The target was bis(5'-nucleosyl)-tetraphosphatase [asymmetrical], with this sequence: MSYDEVSAGAVVFYEGDGVEYLLLLYPAGHWDFPKGNVEPGESPEEAALREIKEETGIEAELIPGFREEVEYWYVKAGRRVRKKVIYFLARAPTKEVKLSWEHKGYAWLPYGQALARATYQTTKQVLAKAHKKLAELQRR

The starting binder was this nanobody, numbered sequentially along its chain: QLQLVESGGGLVQAGGSMRLSCAASRNWGGYKVGWHRQAPGKQRELVAKIDGGTTYYADSVKGRFTISRDNTKNTVYLQMNSLKVEDTAVYYCAAPKPGSVEAYWGQGTQVTVSS

Computed backbone of the complex, before any changes:
């Protein structure tokens, strides 16, 4: 099964008094995770970290053992496009965000609020899995 | 240091077409370029973006504008068809600095659509 477009991004979290998740407001008006196209010669992991830094200025660290893939179709110039997005889990060392020209805003939110804020059901599903993974790691 | 130069703007009648060019001073290897516009008294808005093979268009231009790239000329184009008076703006291109939140911006090119 081939894809026309492959992107990578991450559920970015910060550990303060509790865990907060980063969501970005995209120009189209939806809230989603940082992500972007995987470039030639780049692993999905490298793309995710690069896109986080380019979109938010955050130098994040990937948490091993989390990888979620989302697939969907959309129409571009009259043609169907099959897209895959690969999401990792990334720790942010800071909540300081410097937004790039690609986004209208951002929010750091606890899980319940992040779940409510996320626009797409697939984003909510990935967030839920990331939250569960973090709860498992914190019990260790 | 990369320089971006927009060209191709000018006066056009409503319903007409125009192609803008965003030329880079060198081959910088970048895969992401955005076209923005700023109408008088309004905030700058992203109207089209190309990132590798992926494109984005604002709802206000979808179906009328097409972004494309010619890597042999280090140039990104914005083809604007069925122009409307509300498309009147200064158009800017932007490209991210590699691995940075910062961007290179062009100086802009004026597009004026007359009724």
């Amino acid at each position: 099964m081939s894809y026309d477009e492959v992107s990578a991004g991450a559920v970015v979290f910060y550990e303060g008094d509790g865990v907060e998740y980063l969501l970005l407001l995209y120009p189209a008006g939806h809230w989603d995770f940082p992500k972007g196209n995987v470039e030639p010669g780049e692993s999905p992991e490298e793309a995710a970290l690069r896109e986080i830094k380019e979109e938010t200025g955050i130098e994040a660290e990937l948490i091993p053992g989390f990888r979620e893939e989302v697939e969907y179709w959309y129409v571009k110039a009259g043609r169907r496009v099959r897209k895959k997005v690969i999401y990792f889990l990334a720790r942010a060392p800071t909540k300081e965000v410097k937004l790039s020209w690609e986004h209208k805003g951002y929010a750091w939110l606890p899980y319940g609020q992040a779940l409510a804020r996320a626009t797409y059901q697939t984003t909510k599903q990935v967030l839920a899995k990331a939250h569960k993974k973090l709860a498992e790691l914190q019990r260790r | 240091q990369l320089q971006l130069v927009e060209s191709g703007g000018g006066l056009v009648q409503a319903g007409g077409s125009m192609r803008l060019s965003c030329a880079a001073s060198r081959n910088w290897g970048g895969y992401k370029v955005g076209w923005h516009r700023q109408a008088p008294g309004k905030q700058r808005e992203l109207v089209a973006k190309i990132d590798g093979g992926t494109t984005y268009y604002a709802d206000s231009v979808k179906g009328r504008f097409t972004i494309s790239r010619d890597n042999t000329k280090n140039t990104v184009y914005l083809q604007m068809n069925s122009l409307k008076v509300e498309d009147t703006a200064v158009y800017y291109c932007a490209a991210p600095k590699p691995g940075s939140v910062e961007a290179y911006w062009g100086q802009g090119t004026q597009v004026t659509v007359s009724s």

Every structure and every change in binding described here was computed, and none was measured.

The first mutant, V101T in CDR3, was predicted to be beneficial. Valine had rested against target E54, K98 and S100. Threonine kept the latter two and touched target T56 in place of E54, while the neighbouring binder E102 gained a salt bridge to target K98. A side chain of similar shape but greater polarity may have suited these polar surroundings. This mutant became the parent sequence.

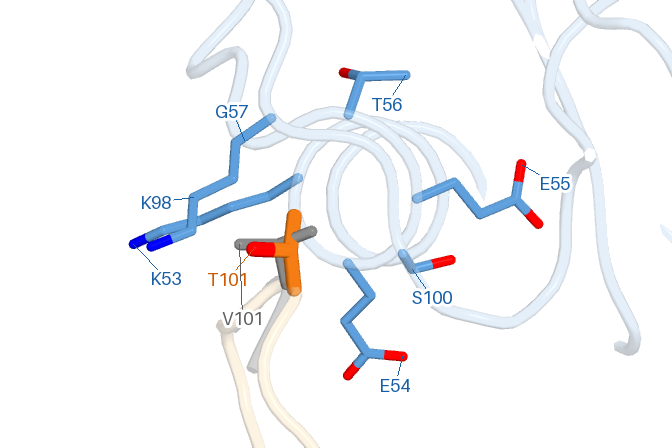
V101T is shown near target E54, T56, K98 and S100, with the old side chain gray, the new one orange and target residues blue. Dashes in these pictures mark polar contacts in a single prediction; the text goes by what most predictions agree on, which may be fewer bonds.

The next mutant combined Y31F in CDR1, G53L in CDR2 and G99L in CDR3, and the set was predicted to be beneficial. Binder F31 lay against target E39 and P40, as the tyrosine had. L53 kept the glycine's backbone hydrogen bond to target K76, added one to E5, and nestled against D4, E5 and V81. L99 retained a backbone bond to target E54 and reached target R50 and K53.

Elsewhere, binder K32 gained a salt bridge to target E55, binder D51 and T54 formed hydrogen bonds to target N37 and Y74 respectively, and close approaches between like charges disappeared. The leucines plausibly helped by covering the hydrocarbon stems of charged side chains, although this mutant alone could not apportion the credit. All three replacements entered the parent sequence.

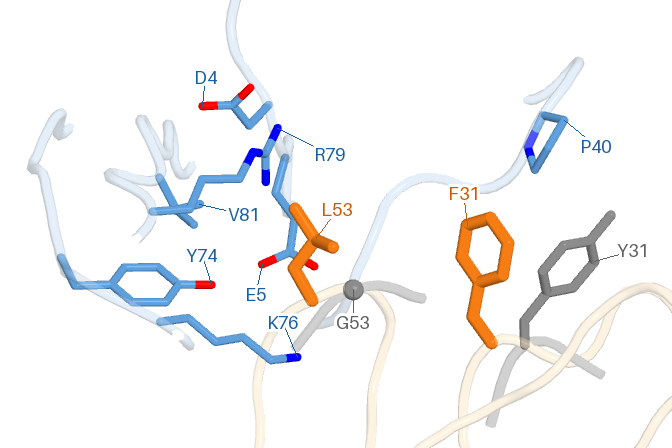
G53L and Y31F are shown with target D4, E5, P40, Y74, K76 and V81.

For G34A in CDR1, the prediction was strongly deleterious. Glycine had only grazed target W101, whereas alanine pressed against it. Binder A94 and P96 also met the tryptophan, but binder L46 and K49 lost it. Even a methyl group, it seemed, could disturb how this large ring was seated, and glycine was kept.

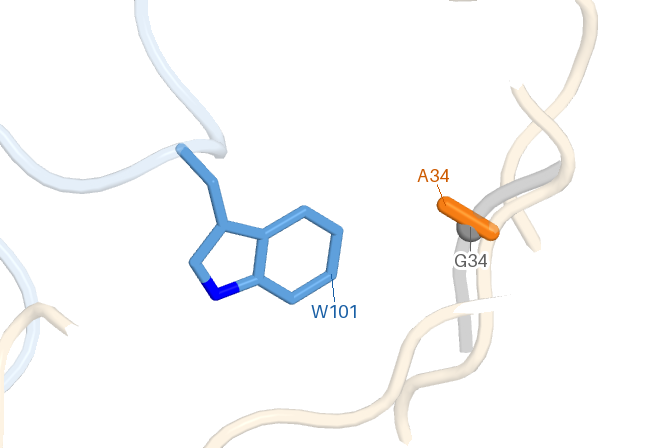
G34A is shown beside target W101.

The reversion L53G was predicted to be strongly deleterious. The backbone bond to target K76 survived, but the contacts with target D4, E5 and V81 vanished, and binder T54 lost its hydrogen bonds to target E5 and Y74. This isolated one of the earlier replacements and suggested that leucine both covered target surface and steadied the adjoining loop.

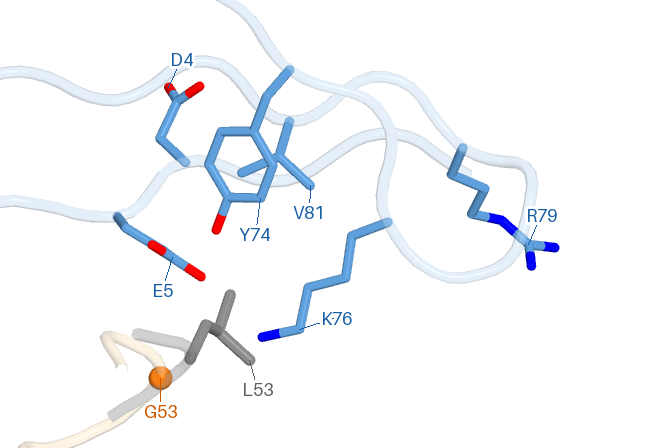
L53G is shown with target D4, E5, Y74, K76 and V81.

Y56L, in CDR2, was predicted to be deleterious. The tyrosine had lain across target P27 and A28, and leucine touched target Y26 instead. Nearby contacts shifted too, including a new hydrogen bond from binder H36 to the backbone of target W101. Aromatic rings stack well on proline, and a branched aliphatic group was probably a poor substitute.

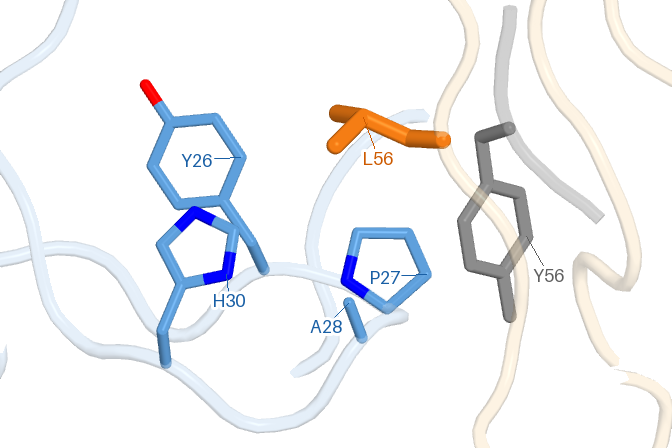
Y56L is shown near target Y26, P27 and A28.

A mutant carrying F31H, T55D and K97G, one in each CDR, was predicted to be highly deleterious. H31 kept target E39 but exchanged P40 for N37. D55 formed a salt bridge with target K76, which threonine had hardly reached, and binder position 97 stayed at the fringe of target E54. Meanwhile binder K49 lost its salt bridge to target E102, and binder L99 lost its contact with target R50 and its backbone bond to E54. These losses may have outweighed the gains, but no single replacement could be blamed.

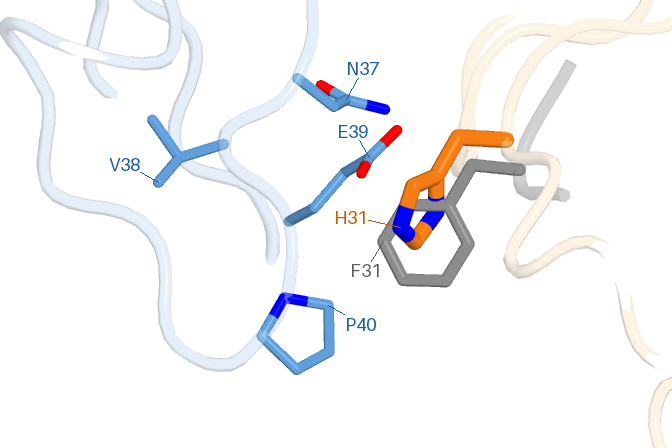
F31H is shown with target N37, E39 and P40.

With Y56V, the predicted effect was strongly deleterious. Valine still reached target P27 but no longer A28, and binder D51 lost a hydrogen bond to target N37 and came near the like-charged target E51. Both aliphatic substitutes had now fallen short, which pointed to the tyrosine's broad ring as the useful feature.

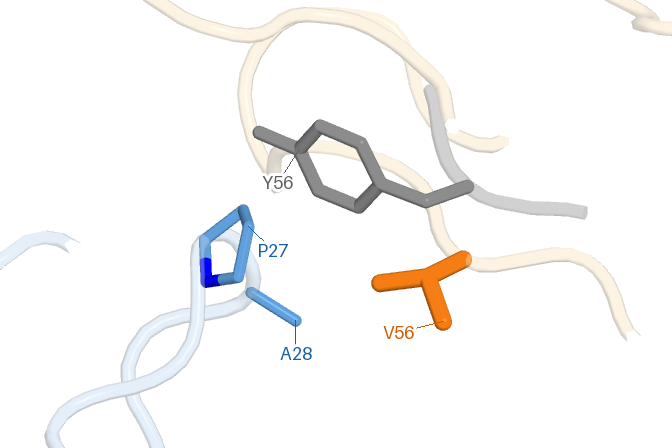
Y56V is shown beside target P27 and A28.

Together, the CDR3 replacements K97E, L99G and T101V were predicted to be deleterious. Binder position 97 scarcely met target E54 with either charge. G99 preserved the backbone bond to target E54 but gave up R50 and K53, and V101 touched target E54 in place of T56. Losing the leucine's coverage was a plausible cost, though it could not be separated from the other changes.

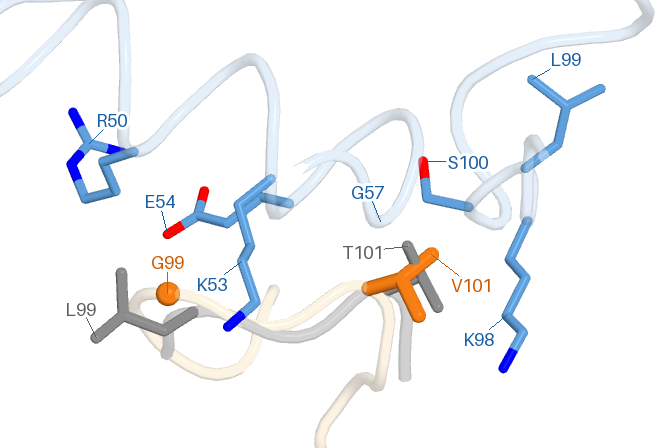
T101V and L99G are shown with target R50, K53, E54, K98 and S100.

Combining L53G, T54S and T101V gave a strongly deleterious prediction. G53 again held only its backbone bond to target K76. Binder T54 had been hydrogen-bonded to target E5, Y74 and K83, and serine retained just E5. V101 touched the same residues as threonine, but the salt bridge from binder E102 to target K98 broke. Since L53G had been so damaging alone, the result said little about serine itself.

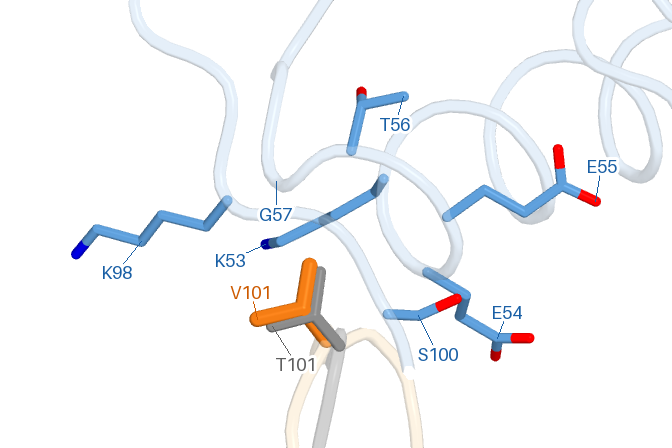
T101V is shown near target T56, K98 and S100.

The mutant with D51R, L53S and T101V was predicted to be severely deleterious. It could not be placed reliably on the target, so there were no new contacts to explain the result. In the parent sequence, binder D51 had hydrogen-bonded to target N37, and L53 had covered target D4, E5 and V81. A long cation and a small polar residue might have disrupted that part of CDR2, but this remained conjecture.

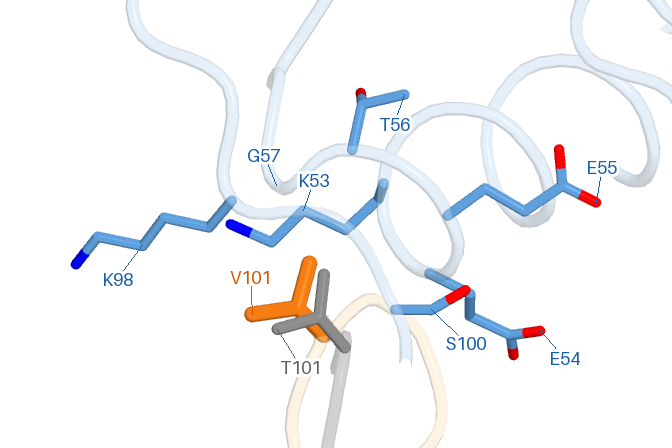
T101V is shown among target E54, T56, K98 and S100.

On its own, T54I in CDR2 was predicted to be strongly deleterious. Isoleucine leaned on target E5 and N37 but had no hydroxyl to maintain the hydrogen bonds to target E5, Y74 and K83. Binder L53 also lost target D4 and its backbone bond to E5, and binder K32 lost its bridge to target E55. Nonpolar contact apparently could not replace this polar network.

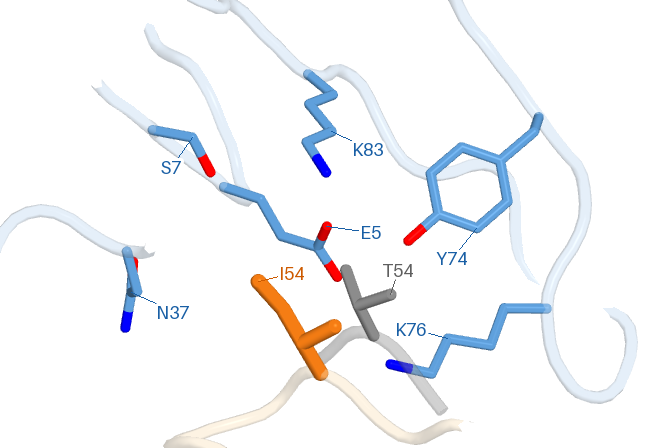
T54I is shown with target E5, N37, Y74 and K83.

Next door, T55D was predicted to be neutral, and the parent sequence stayed as it was. Aspartate turned a glancing contact with target K76 into a salt bridge, while binder K49 lost its bridge to target E102, so the effects may have cancelled. This also suggested that the earlier mutant containing T55D had suffered from F31H, K97G or the combination.

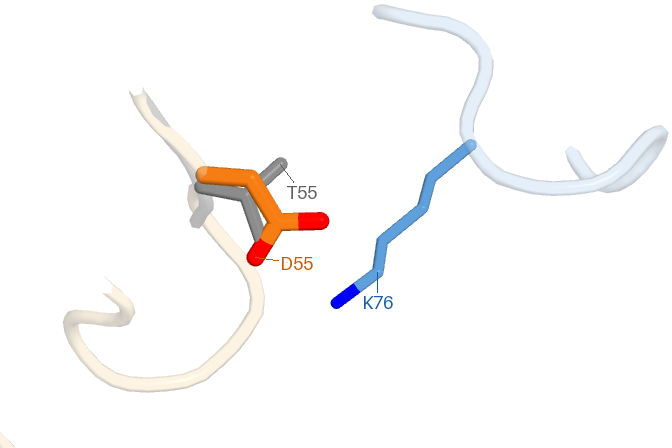
T55D is shown beside target K76.

In CDR3, P98Y was predicted to be beneficial. Proline had merely brushed target E54, whereas tyrosine lay against target R50 on the same helix. Aromatic rings pair well with arginine, and this one seemed to extend the interface at its edge. The replacement joined the parent sequence.

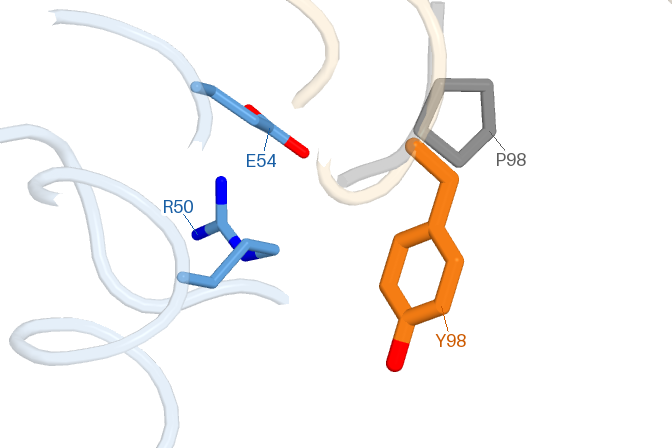
P98Y is shown with target R50 and E54.

P96N, in the same loop, was predicted to be strongly deleterious. The proline had made only faint contact with target E54 and W101, and the mutant had no dependable bound arrangement, so contacts did not explain the loss. Proline's restricted backbone may have been holding the base of CDR3 in shape.

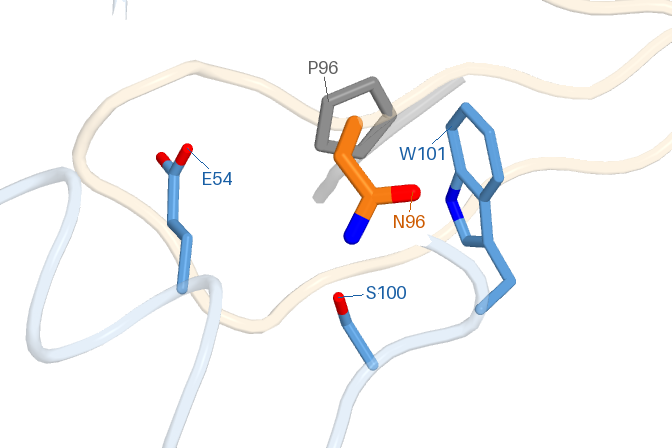
P96N, laid onto the earlier design's pose, is shown near target E54, S100 and W101.

For Y56R in CDR2 with S100N and E102D in CDR3, the prediction was highly deleterious. No convincing complex emerged, leaving the cause unresolved. The replacements removed the ring that had covered target P27 and A28, shortened the acid that had paired with target K98, and altered a serine that had only skimmed target K53 and E54.

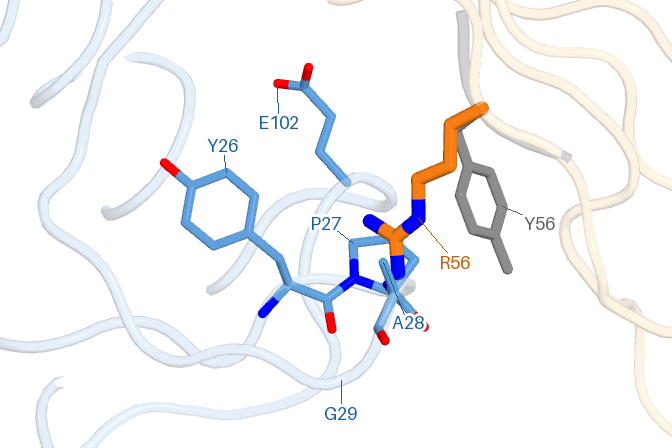
Y56R, laid onto the earlier design's pose, is shown near target Y26, P27 and A28.

The best design overall carried Y31F, G53L, P98Y, G99L and V101T. Its interface was modelled with confidence, and it was predicted to bind far better than the starting nanobody.

Its sequence was: QLQLVESGGGLVQAGGSMRLSCAASRNWGGFKVGWHRQAPGKQRELVAKIDGLTTYYADSVKGRFTISRDNTKNTVYLQMNSLKVEDTAVYYCAAPKYLSTEAYWGQGTQVTVSS

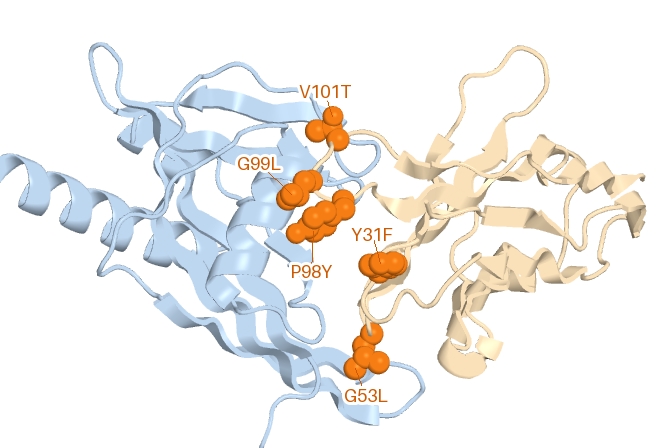
The whole final complex is shown with the target pale blue, the binder pale orange and the side chains that differ from the start as orange spheres.

Against this target, the predictions favored a CDR2 that combined surface coverage with specific hydrogen bonds. Single replacements supported leucine at binder position 53 over target D4, E5 and V81, threonine at 54 bonded to target E5, Y74 and K83, and tyrosine at 56 across target P27 and A28. In CDR3 they supported tyrosine at 98 against target R50 and threonine at 101 near target K98. Leucine at 99 and phenylalanine at 31 belonged to the favored design but were never tested alone.

The modelled interface also rested on binder H36, L46 and K49 around target W101, and on binder D51 bonded to target N37. Charges were matched, with binder K32 facing target E51, E55 and E102, binder K49 facing target E102, and binder E102 facing target K98. The predictions disfavored enlarging binder G34, stripping the side chain from position 53, putting an aliphatic residue at 54 or 56, and exchanging P96 for asparagine. An added salt bridge at binder position 55 brought no predicted gain when an existing one was lost alongside it.